The target is the addiction module toxin RelE from Bacteroidota, or possibly one domain of it: MNVEIVISDNFRREAKKYLKKFRSLKEELAAFQESLLINPKQGVRITESVFKVRLSSKSKGKGKSGGFRIITYVVEVIEDENNHLQTVVTLLSIYDKSEISTLSDSEIKALIDDLEAIEGEETDDV

The starting design is a 94-residue minibinder: SLDAMAERFKEQLREAAKQGPKKALEVFIDKLNKLILMAPRNPAKAEELMDIGAELSTVTLEAMKENGASEESLQKARGIYSRFLELMEKAKAQ

A model of the two together, with the target as the first chain:
């Protein structure tokens, strides 16, 4: 099984502010990314392709508001000429549960729509 | 437009086939994956994306044959297309 992890611009922006504030988060995110290589569909399924994952953080202290949530977007694509599949996991969002209770379906759709344009999509005929 | 994109992909596949069967297969996978990734973002266009995939398969097989690709390489291309169809049907179910 081959898993590729893609970090969206939104995730990168949100993570950057939390990484400055929560010292342990860098290692915790690294461990989470390693866990995705083994189980790319972890967490609570929101739609066929979208999952919500709970991420605990030592820097947030015990009992503080359930830690972080990560929204992932998971699609299977063709890995190689030998009919193997590759799973592409895009990290869409990370948020502090104490600040945001959850993301709505429309907010998640907006994050997916904001992903880097696939060749051809930018030339919209409609 | 998707039509303009499809024509660019076909040209790239023809050029890739001139560079050898491995390059042809690599570019074919790359273009089909772009269609697979577009499908869940554009469900209203899923049938058009599948039609484009079929056109790319035809062009790839023809260009590979014209450039002397082995039957083994052609079978790999057919297998790639079969996987594309499987993944596109999965994407349409969302």
């Amino acid at each position: 099984m081959n898993v590729e992890i893609v970090i969206s611009d939104n995730f990168r922006r949100e993570a950057k502010k939390y990484l400055k504030k929560f010292r342990s988060l860098k290692e915790e995110l690294a461990a989470f990314q390693e866990s995705l290589l083994i189980n790319p569909k972890q967490g609570v399924r929101i739609t066929e392709s979208v999952f919500k994952v709970r991420l605990s953080s030592k820097s947030k202290g015990k009992g503080k508001s359930g830690g972080f949530r990560i929204i992932t977007y998971v699609v299977e694509v063709i890995e190689d000429e030998n009919n193997h599949l590759q799973t592409v996991v895009t990290l869409l969002s990370i948020y502090d549960k104490s600040e945001i209770s959850t993301l709505s379906d429309s907010e998640i759709k907006a994050l997916i729509d904001d992903l880097e344009a696939i060749e051809g999509e930018e030339t919209d005929d409609v | 437009s998707l039509d303009a994109m499809a024509e660019r992909f076909k040209e790239q596949l023809r050029e890739a086939a001139k560079q050898g069967p491995k390059k042809a297969l690599e570019v074919f996978i790359d273009k089909l994956n772009k269609l697979i990734l577009m499908a869940p973002r554009n469900p209203a266009k899923a049938e058009e994306l599948m039609d484009i995939g079929a056109e790319l398969s035809t062009v790839t097989l023809e260009a590979m044959k014209e450039n002397g690709a082995s039957e083994e390489s052609l079978q790999k291309a057919r297998g790639i297309y079969s996987r594309f169809l499987e993944l596109m049907e999965k994407a349409k179910a969302q």

The site centres on a stretch of target strand that includes Val75, Glu76, Val77 and Ile78 and runs into an acidic loop at Asp80 and Glu81. The target's C-terminal region adds Ile118, Glu119 and Glu121. The binder meets this greasy, acid-fringed surface mainly with helices 2 and 4.

Every structure here, and every gain, loss or tie, is a computational estimate rather than a measurement. Each round mutates the baseline, meaning the best design so far.

## Round 1: Asn33Thr

Binder Asn33, in helix 2, lies against the target's Val77 and Ile78 and hydrogen bonds to the Ile78 backbone. Grafting Asn33Thr onto the baseline is predicted to loosen its grip severely. The variant has no reliable placement on the target. Threonine is shorter and branches close to the main chain, so it may be unable to reproduce that hydrogen bond.

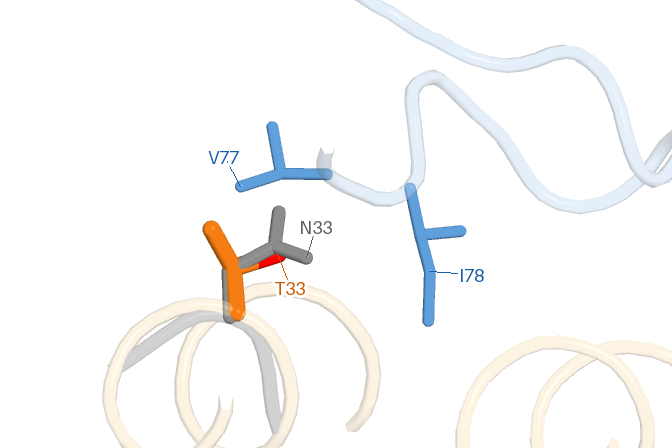
Asn33Thr overlaid on the baseline pose near target Val77 and Ile78, with the old side chain gray, the new one orange and target residues blue. These views use one predicted model apiece and draw its polar contacts as dashes; the description keeps to bonds found in a majority of the models.

## Round 2: Asn33Asp and Arg41Tyr

Asn33 changes again, together with Arg41, which touches target Leu115 and Ile118, hydrogen bonds to the Glu116 backbone and forms a salt bridge with Glu121. In the prediction, this pair hurts binding badly, and the binding mode becomes uncertain. Aspartate lacks asparagine's hydrogen bond donor and tyrosine lacks arginine's charge, so either could be responsible.

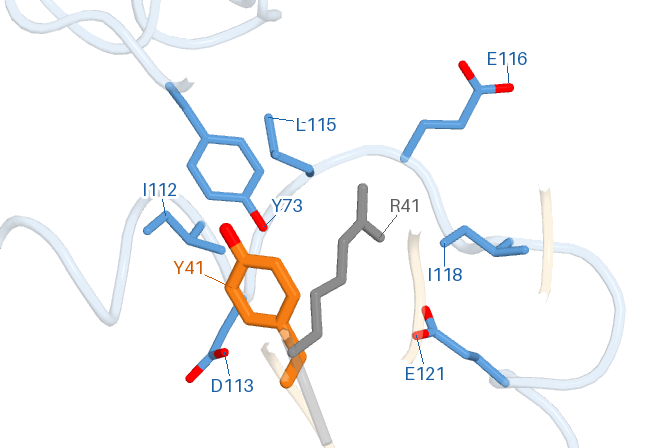
Arg41Tyr overlaid on the baseline pose, with target residues including Leu115, Glu116, Ile118 and Glu121.

## Round 3: Leu37Phe and Pro40His

In helix 2, Leu37 rests on target Val75 and Val77, while Pro40 only grazes Tyr73. Under Leu37Phe and Pro40His, the interface is expected to become stronger, and this becomes the baseline.

Phe37 keeps both valines and also reaches target Val88. His40 hydrogen bonds to target Ser49 and leans on Val75. Fuller coverage of the hydrophobic patch probably helps, and replacing proline may suit the helix, but neither mutation can take the credit alone.

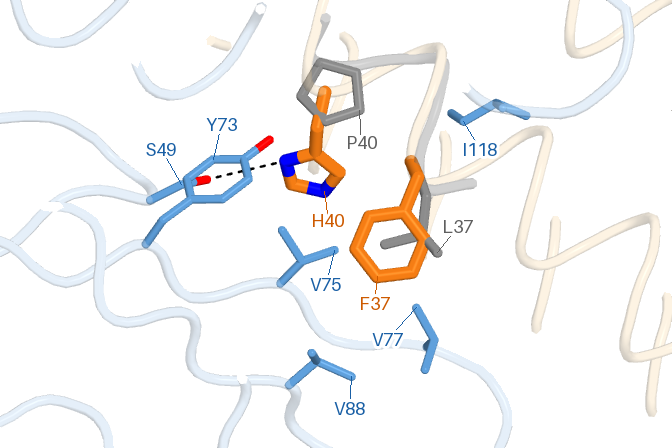
Leu37Phe and Pro40His, with target residues including Ser49, Val75, Val77 and Val88.

## Round 4: Ile29Leu and Ile36Phe

Both helix 2 isoleucines contact target Ile78, and Ile29 also meets Asp80. The takeaway for Ile29Leu with Ile36Phe is that predicted binding deteriorates sharply. No trustworthy pose emerges. The packing around Ile78 may not accept a bulky ring or a reshaped side chain, though I can't separate the two effects.

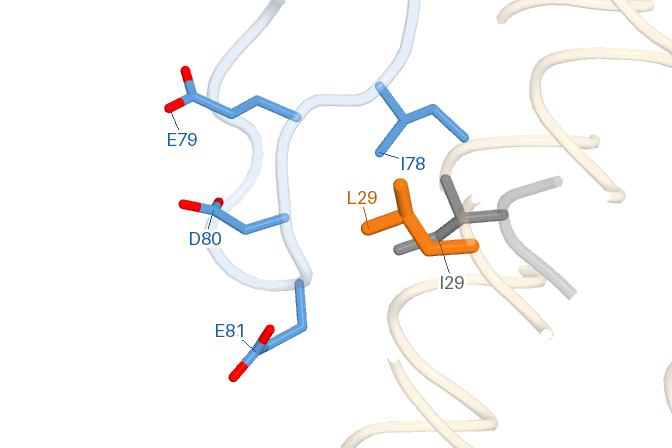
Ile29Leu beside target Ile78, Glu79, Asp80 and Glu81.

## Round 5: Ile36Val

Here only Ile36, a neighbour of target Ile78, changes. In the modelled complex, the Ile36Val variant binds about as favorably as the baseline. Valine leaves Ile78 and just brushes target residues 75 to 77, while binder Arg41 picks up a salt bridge to Asp113. The lost packing seems dispensable or compensated. As with any tie, the baseline stays.

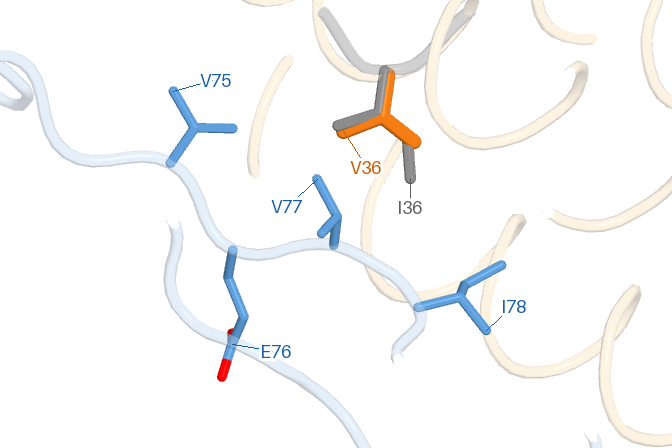
Ile36Val beside target Val75, Glu76, Val77 and Ile78.

## Round 6: Phe84Leu and Leu87Gly

In helix 4, Phe84 has only a glancing contact with target Ile78, whereas Leu87 sits on Glu76, Val77 and Leu85. This variant's predicted affinity sinks below the baseline. Leu84 still skims Ile78, but Gly87 makes no lasting contact. Losing that packing and putting flexible glycine in a helix are plausible causes, although Phe84Leu may contribute.

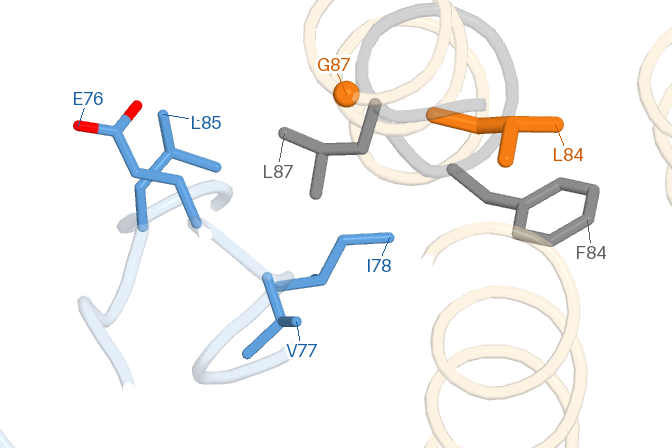
Leu87Gly and Phe84Leu, with target Glu76, Val77, Ile78 and Leu85.

## Round 7: Phe37Trp and Leu87Ile

Phe37 covers target Val75, Val77 and Val88, and Leu87 covers Glu76, Val77 and Leu85. Adding Phe37Trp and Leu87Ile leaves the predicted grip essentially unchanged. Trp37 extends to target Tyr73, while Ile87 retains only Val77. A gain and a loss may cancel, or both positions may simply tolerate these hydrophobic alternatives.

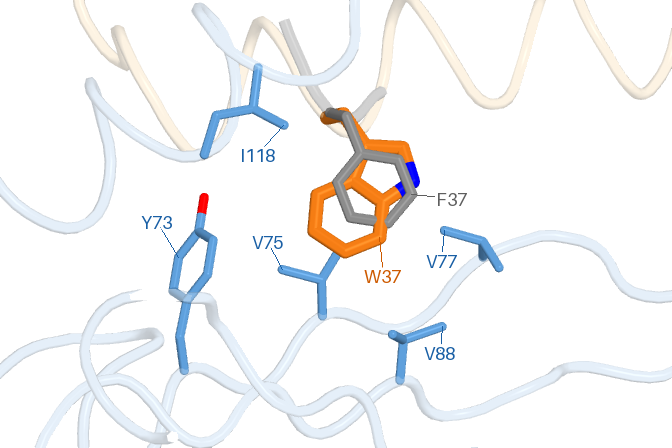
Phe37Trp among target Tyr73, Val75, Val77, Val88 and Ile118.

## Round 8: Gln94His

The binder's last residue, Gln94, touches target Glu48 and hydrogen bonds to Ser49. Switching it to histidine makes no real difference to computed binding. His94 keeps the Glu48 contact without the hydrogen bond, which suggests that this bond at the chain end is worth little.

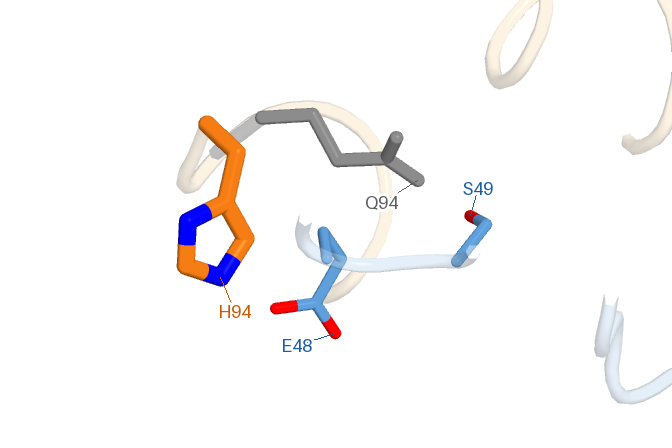
Gln94His beside target Glu48 and Ser49.

## Round 9: Arg8Ile

Arg8, in helix 1, is only marginally in touch with target Glu119 and Gly120. With Arg8Ile, the modelled interface becomes neither stronger nor weaker. Ile8 has no persistent partner, and binder Met5, Phe9 and Lys31 lose their contacts with those same target residues. This edge appears to contribute little.

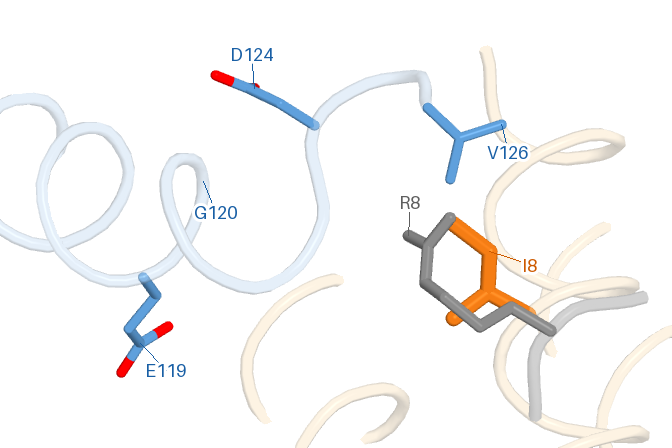
Arg8Ile near target Glu119, Gly120, Asp124 and Val126.

## Round 10: Phe37Leu and His40Phe

Phe37 sits on the target's valine patch, and His40 contacts Ser49 and Val75. The verdict on Phe37Leu with His40Phe is that predicted binding holds steady. Leu37 gives up Val88, while Phe40 stays on Val75 and trades the Ser49 bond for a backbone hydrogen bond to Tyr73. So neither Phe37 nor His40 looks uniquely required, and a ring against Val75 may be what position 40 offers.

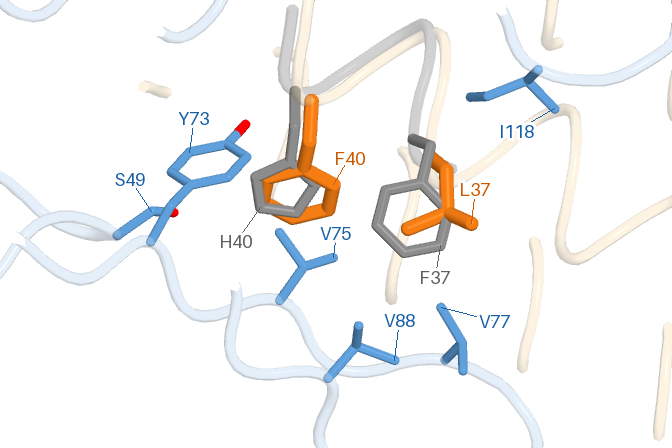
Phe37Leu and His40Phe, with target residues including Ser49, Tyr73, Val75 and Val88.

## Round 11: Ile29Tyr and Phe37Val

Ile29 lies against target Ile78 and Asp80, and Phe37 against Val75, Val77 and Val88. In the computed complex, this double mutant binds less favorably than the baseline. Tyr29 spreads along target residues 78 to 81, but Val37 scarcely reaches Val77 and Glu119. Valine is probably too small to cover the patch, although the tyrosine could also carry a cost.

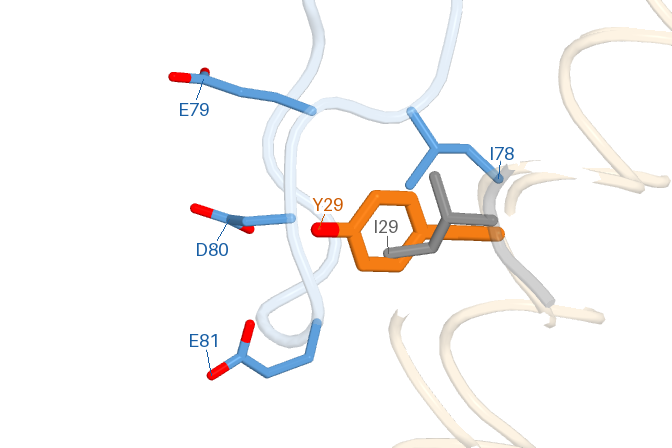
Ile29Tyr beside target Ile78, Glu79, Asp80 and Glu81.

## Round 12: Ile80Leu

Binder Ile80, in helix 4, rests against target Glu81. The Ile80Leu variant's predicted affinity stays level with the baseline. Leu80 adds target Asn83, while binder Ile36 slips off Ile78. Either isomer seems adequate beside this polar loop.

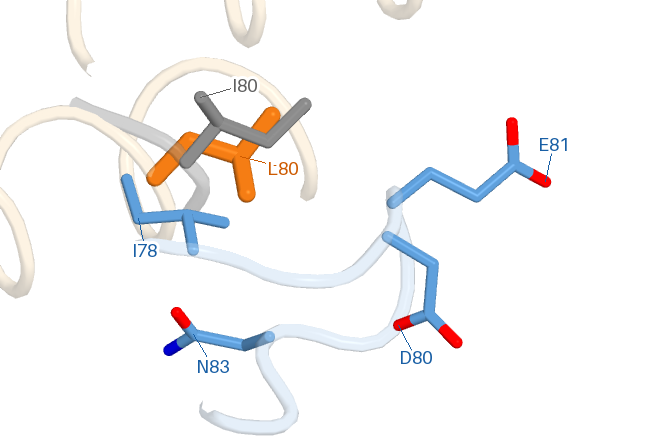
Ile80Leu near target Ile78, Asp80, Glu81 and Asn83.

## Round 13: Leu25Glu

Leu25, early in helix 2, also contacts target Glu81. Putting Leu25Glu into the baseline leaves its modelled hold about the same. Glu25 now sits near a like charge, and binder Lys76 loses its salt bridge to Glu81. Solvent exposure may soften the repulsion.

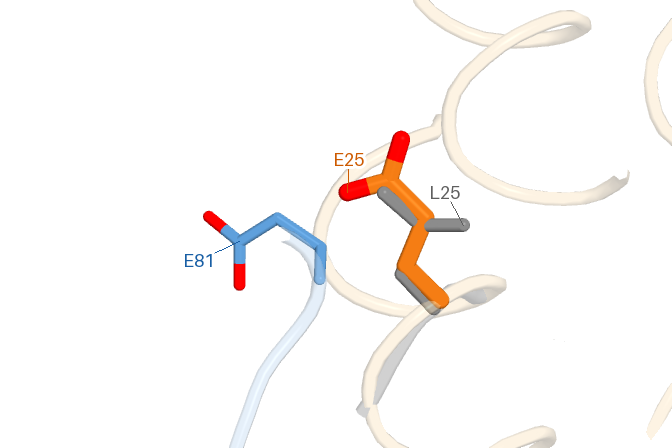
Leu25Glu beside target Glu81.

## Round 14: Leu25Phe

The same leucine against target Glu81 now becomes phenylalanine. Leu25Phe is predicted to help binding, and it is carried forward as the baseline.

Phe25 still touches just Glu81. Binder Lys76 loses its salt bridge there, and Arg41 lets go of target Glu116 and Ile118, lying instead by Ile112 and Asp113 while keeping Glu121. These contacts don't explain the gain, though the ring may fit the loop or its own helix bundle better.

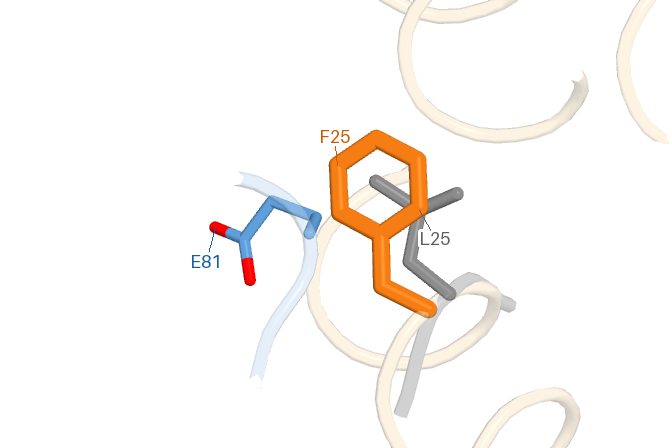
Leu25Phe beside target Glu81.

## Round 15: Asp30Lys

Asp30, in helix 2, has no regular partner on the target. Under Asp30Lys, the interface is expected to be about as strong as before. Lys30 finds no partner either, although binder Arg41 gains a salt bridge to target Glu116. Positive charge alone seems insufficient, even facing an acidic target.

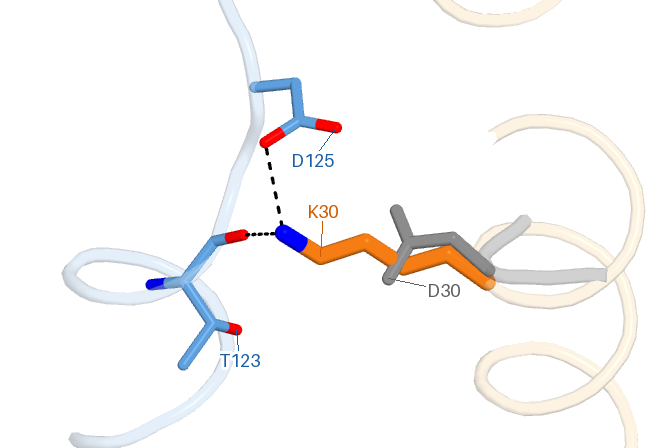
Asp30Lys, with target Thr123 and Asp125.

## Round 16: Ala4Glu and Lys31Gln

Ala4, in helix 1, stays clear of the target, while Lys31, in helix 2, forms a salt bridge with target Glu119. For this pair, computed binding holds steady. Neither new residue keeps up a contact, so that salt bridge looks expendable.

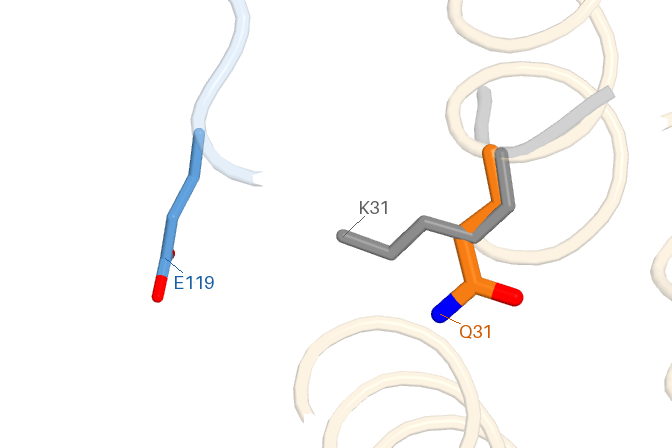
Lys31Gln beside target Glu119.

## Round 17: Lys22Glu and Asp30Lys

Neither of these helix 2 residues consistently touches the target. In the model, the Lys22Glu and Asp30Lys variant binds about as well as the baseline. Both replacements remain unengaged, which probably explains the tie, and a new contact between binder Gln12 and target Val126 brings no evident benefit.

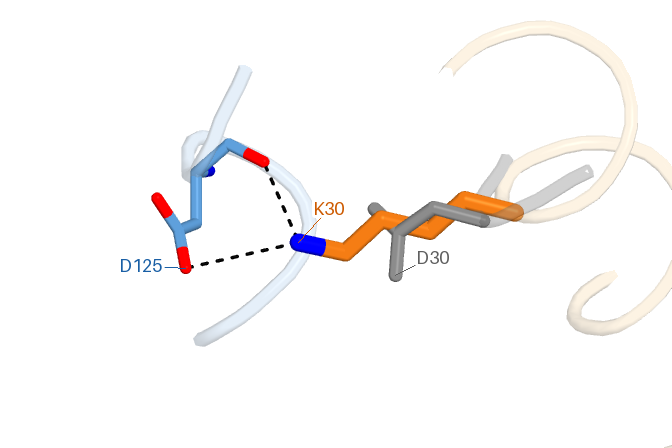
Asp30Lys, with target Asp125.

## Round 18: Asn33Leu and Arg41Asn

Asn33 contacts target Val77 and Ile78, with its hydrogen bond to the Ile78 backbone. Arg41 touches target Ile112, hydrogen bonds to the Asp113 backbone and pairs with Glu121. The double mutant's predicted affinity falls far below the baseline, and its placement is unreliable. Leucine's side chain cannot hydrogen bond, and asparagine lacks arginine's reach and charge. Round 1 suggests that losing Asn33 could be enough by itself.

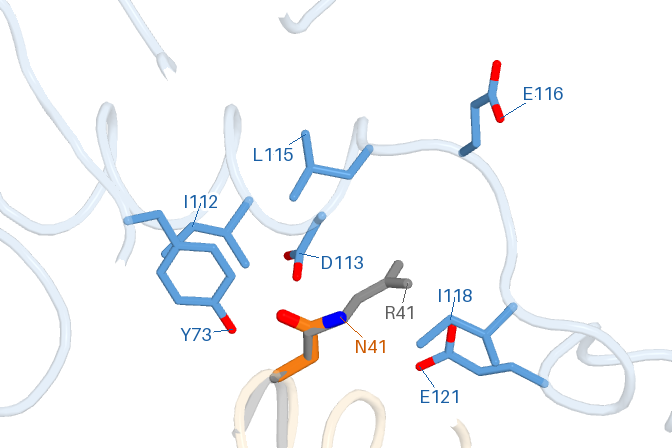
Arg41Asn overlaid on the baseline pose, with target residues including Ile112, Asp113 and Glu121.

## What this target wants

The best design comes from round 14 and carries Leu25Phe, Leu37Phe and Pro40His: SLDAMAERFKEQLREAAKQGPKKAFEVFIDKLNKLIFMAHRNPAKAEELMDIGAELSTVTLEAMKENGASEESLQKARGIYSRFLELMEKAKAQ

It is predicted to bind far better than the start, with a confidently modelled interface.

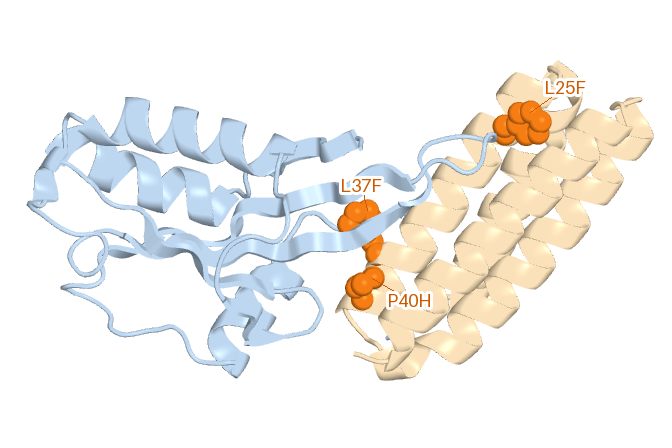
The whole final complex, with the target pale blue, the binder pale orange and side chains that differ from the start as orange spheres.

The predictions favor keeping binder Asn33 against the target's Ile78 backbone, since every variant replacing it fares far worse. Arg41 beside target Glu121 is also worth keeping, although it is only ever changed along with Asn33.

They also favor substantial hydrophobic side chains over the target's strand: Phe, Trp or Leu at binder position 37, His or Phe at 40, and Leu or Ile at 87, each in the combinations tried. Around target Ile78, the safest choices are Ile29 and either Ile or Val at 36. Beside target Glu81, phenylalanine is preferred at binder position 25.

Avoid replacing Asn33, and be wary of Val37, Gly87, Phe36 and changes at 29, all of which appear only in pairs predicted to weaken binding. Rearranging charges around the rim makes little predicted difference, so the priorities are the backbone hydrogen bond and the packing around it.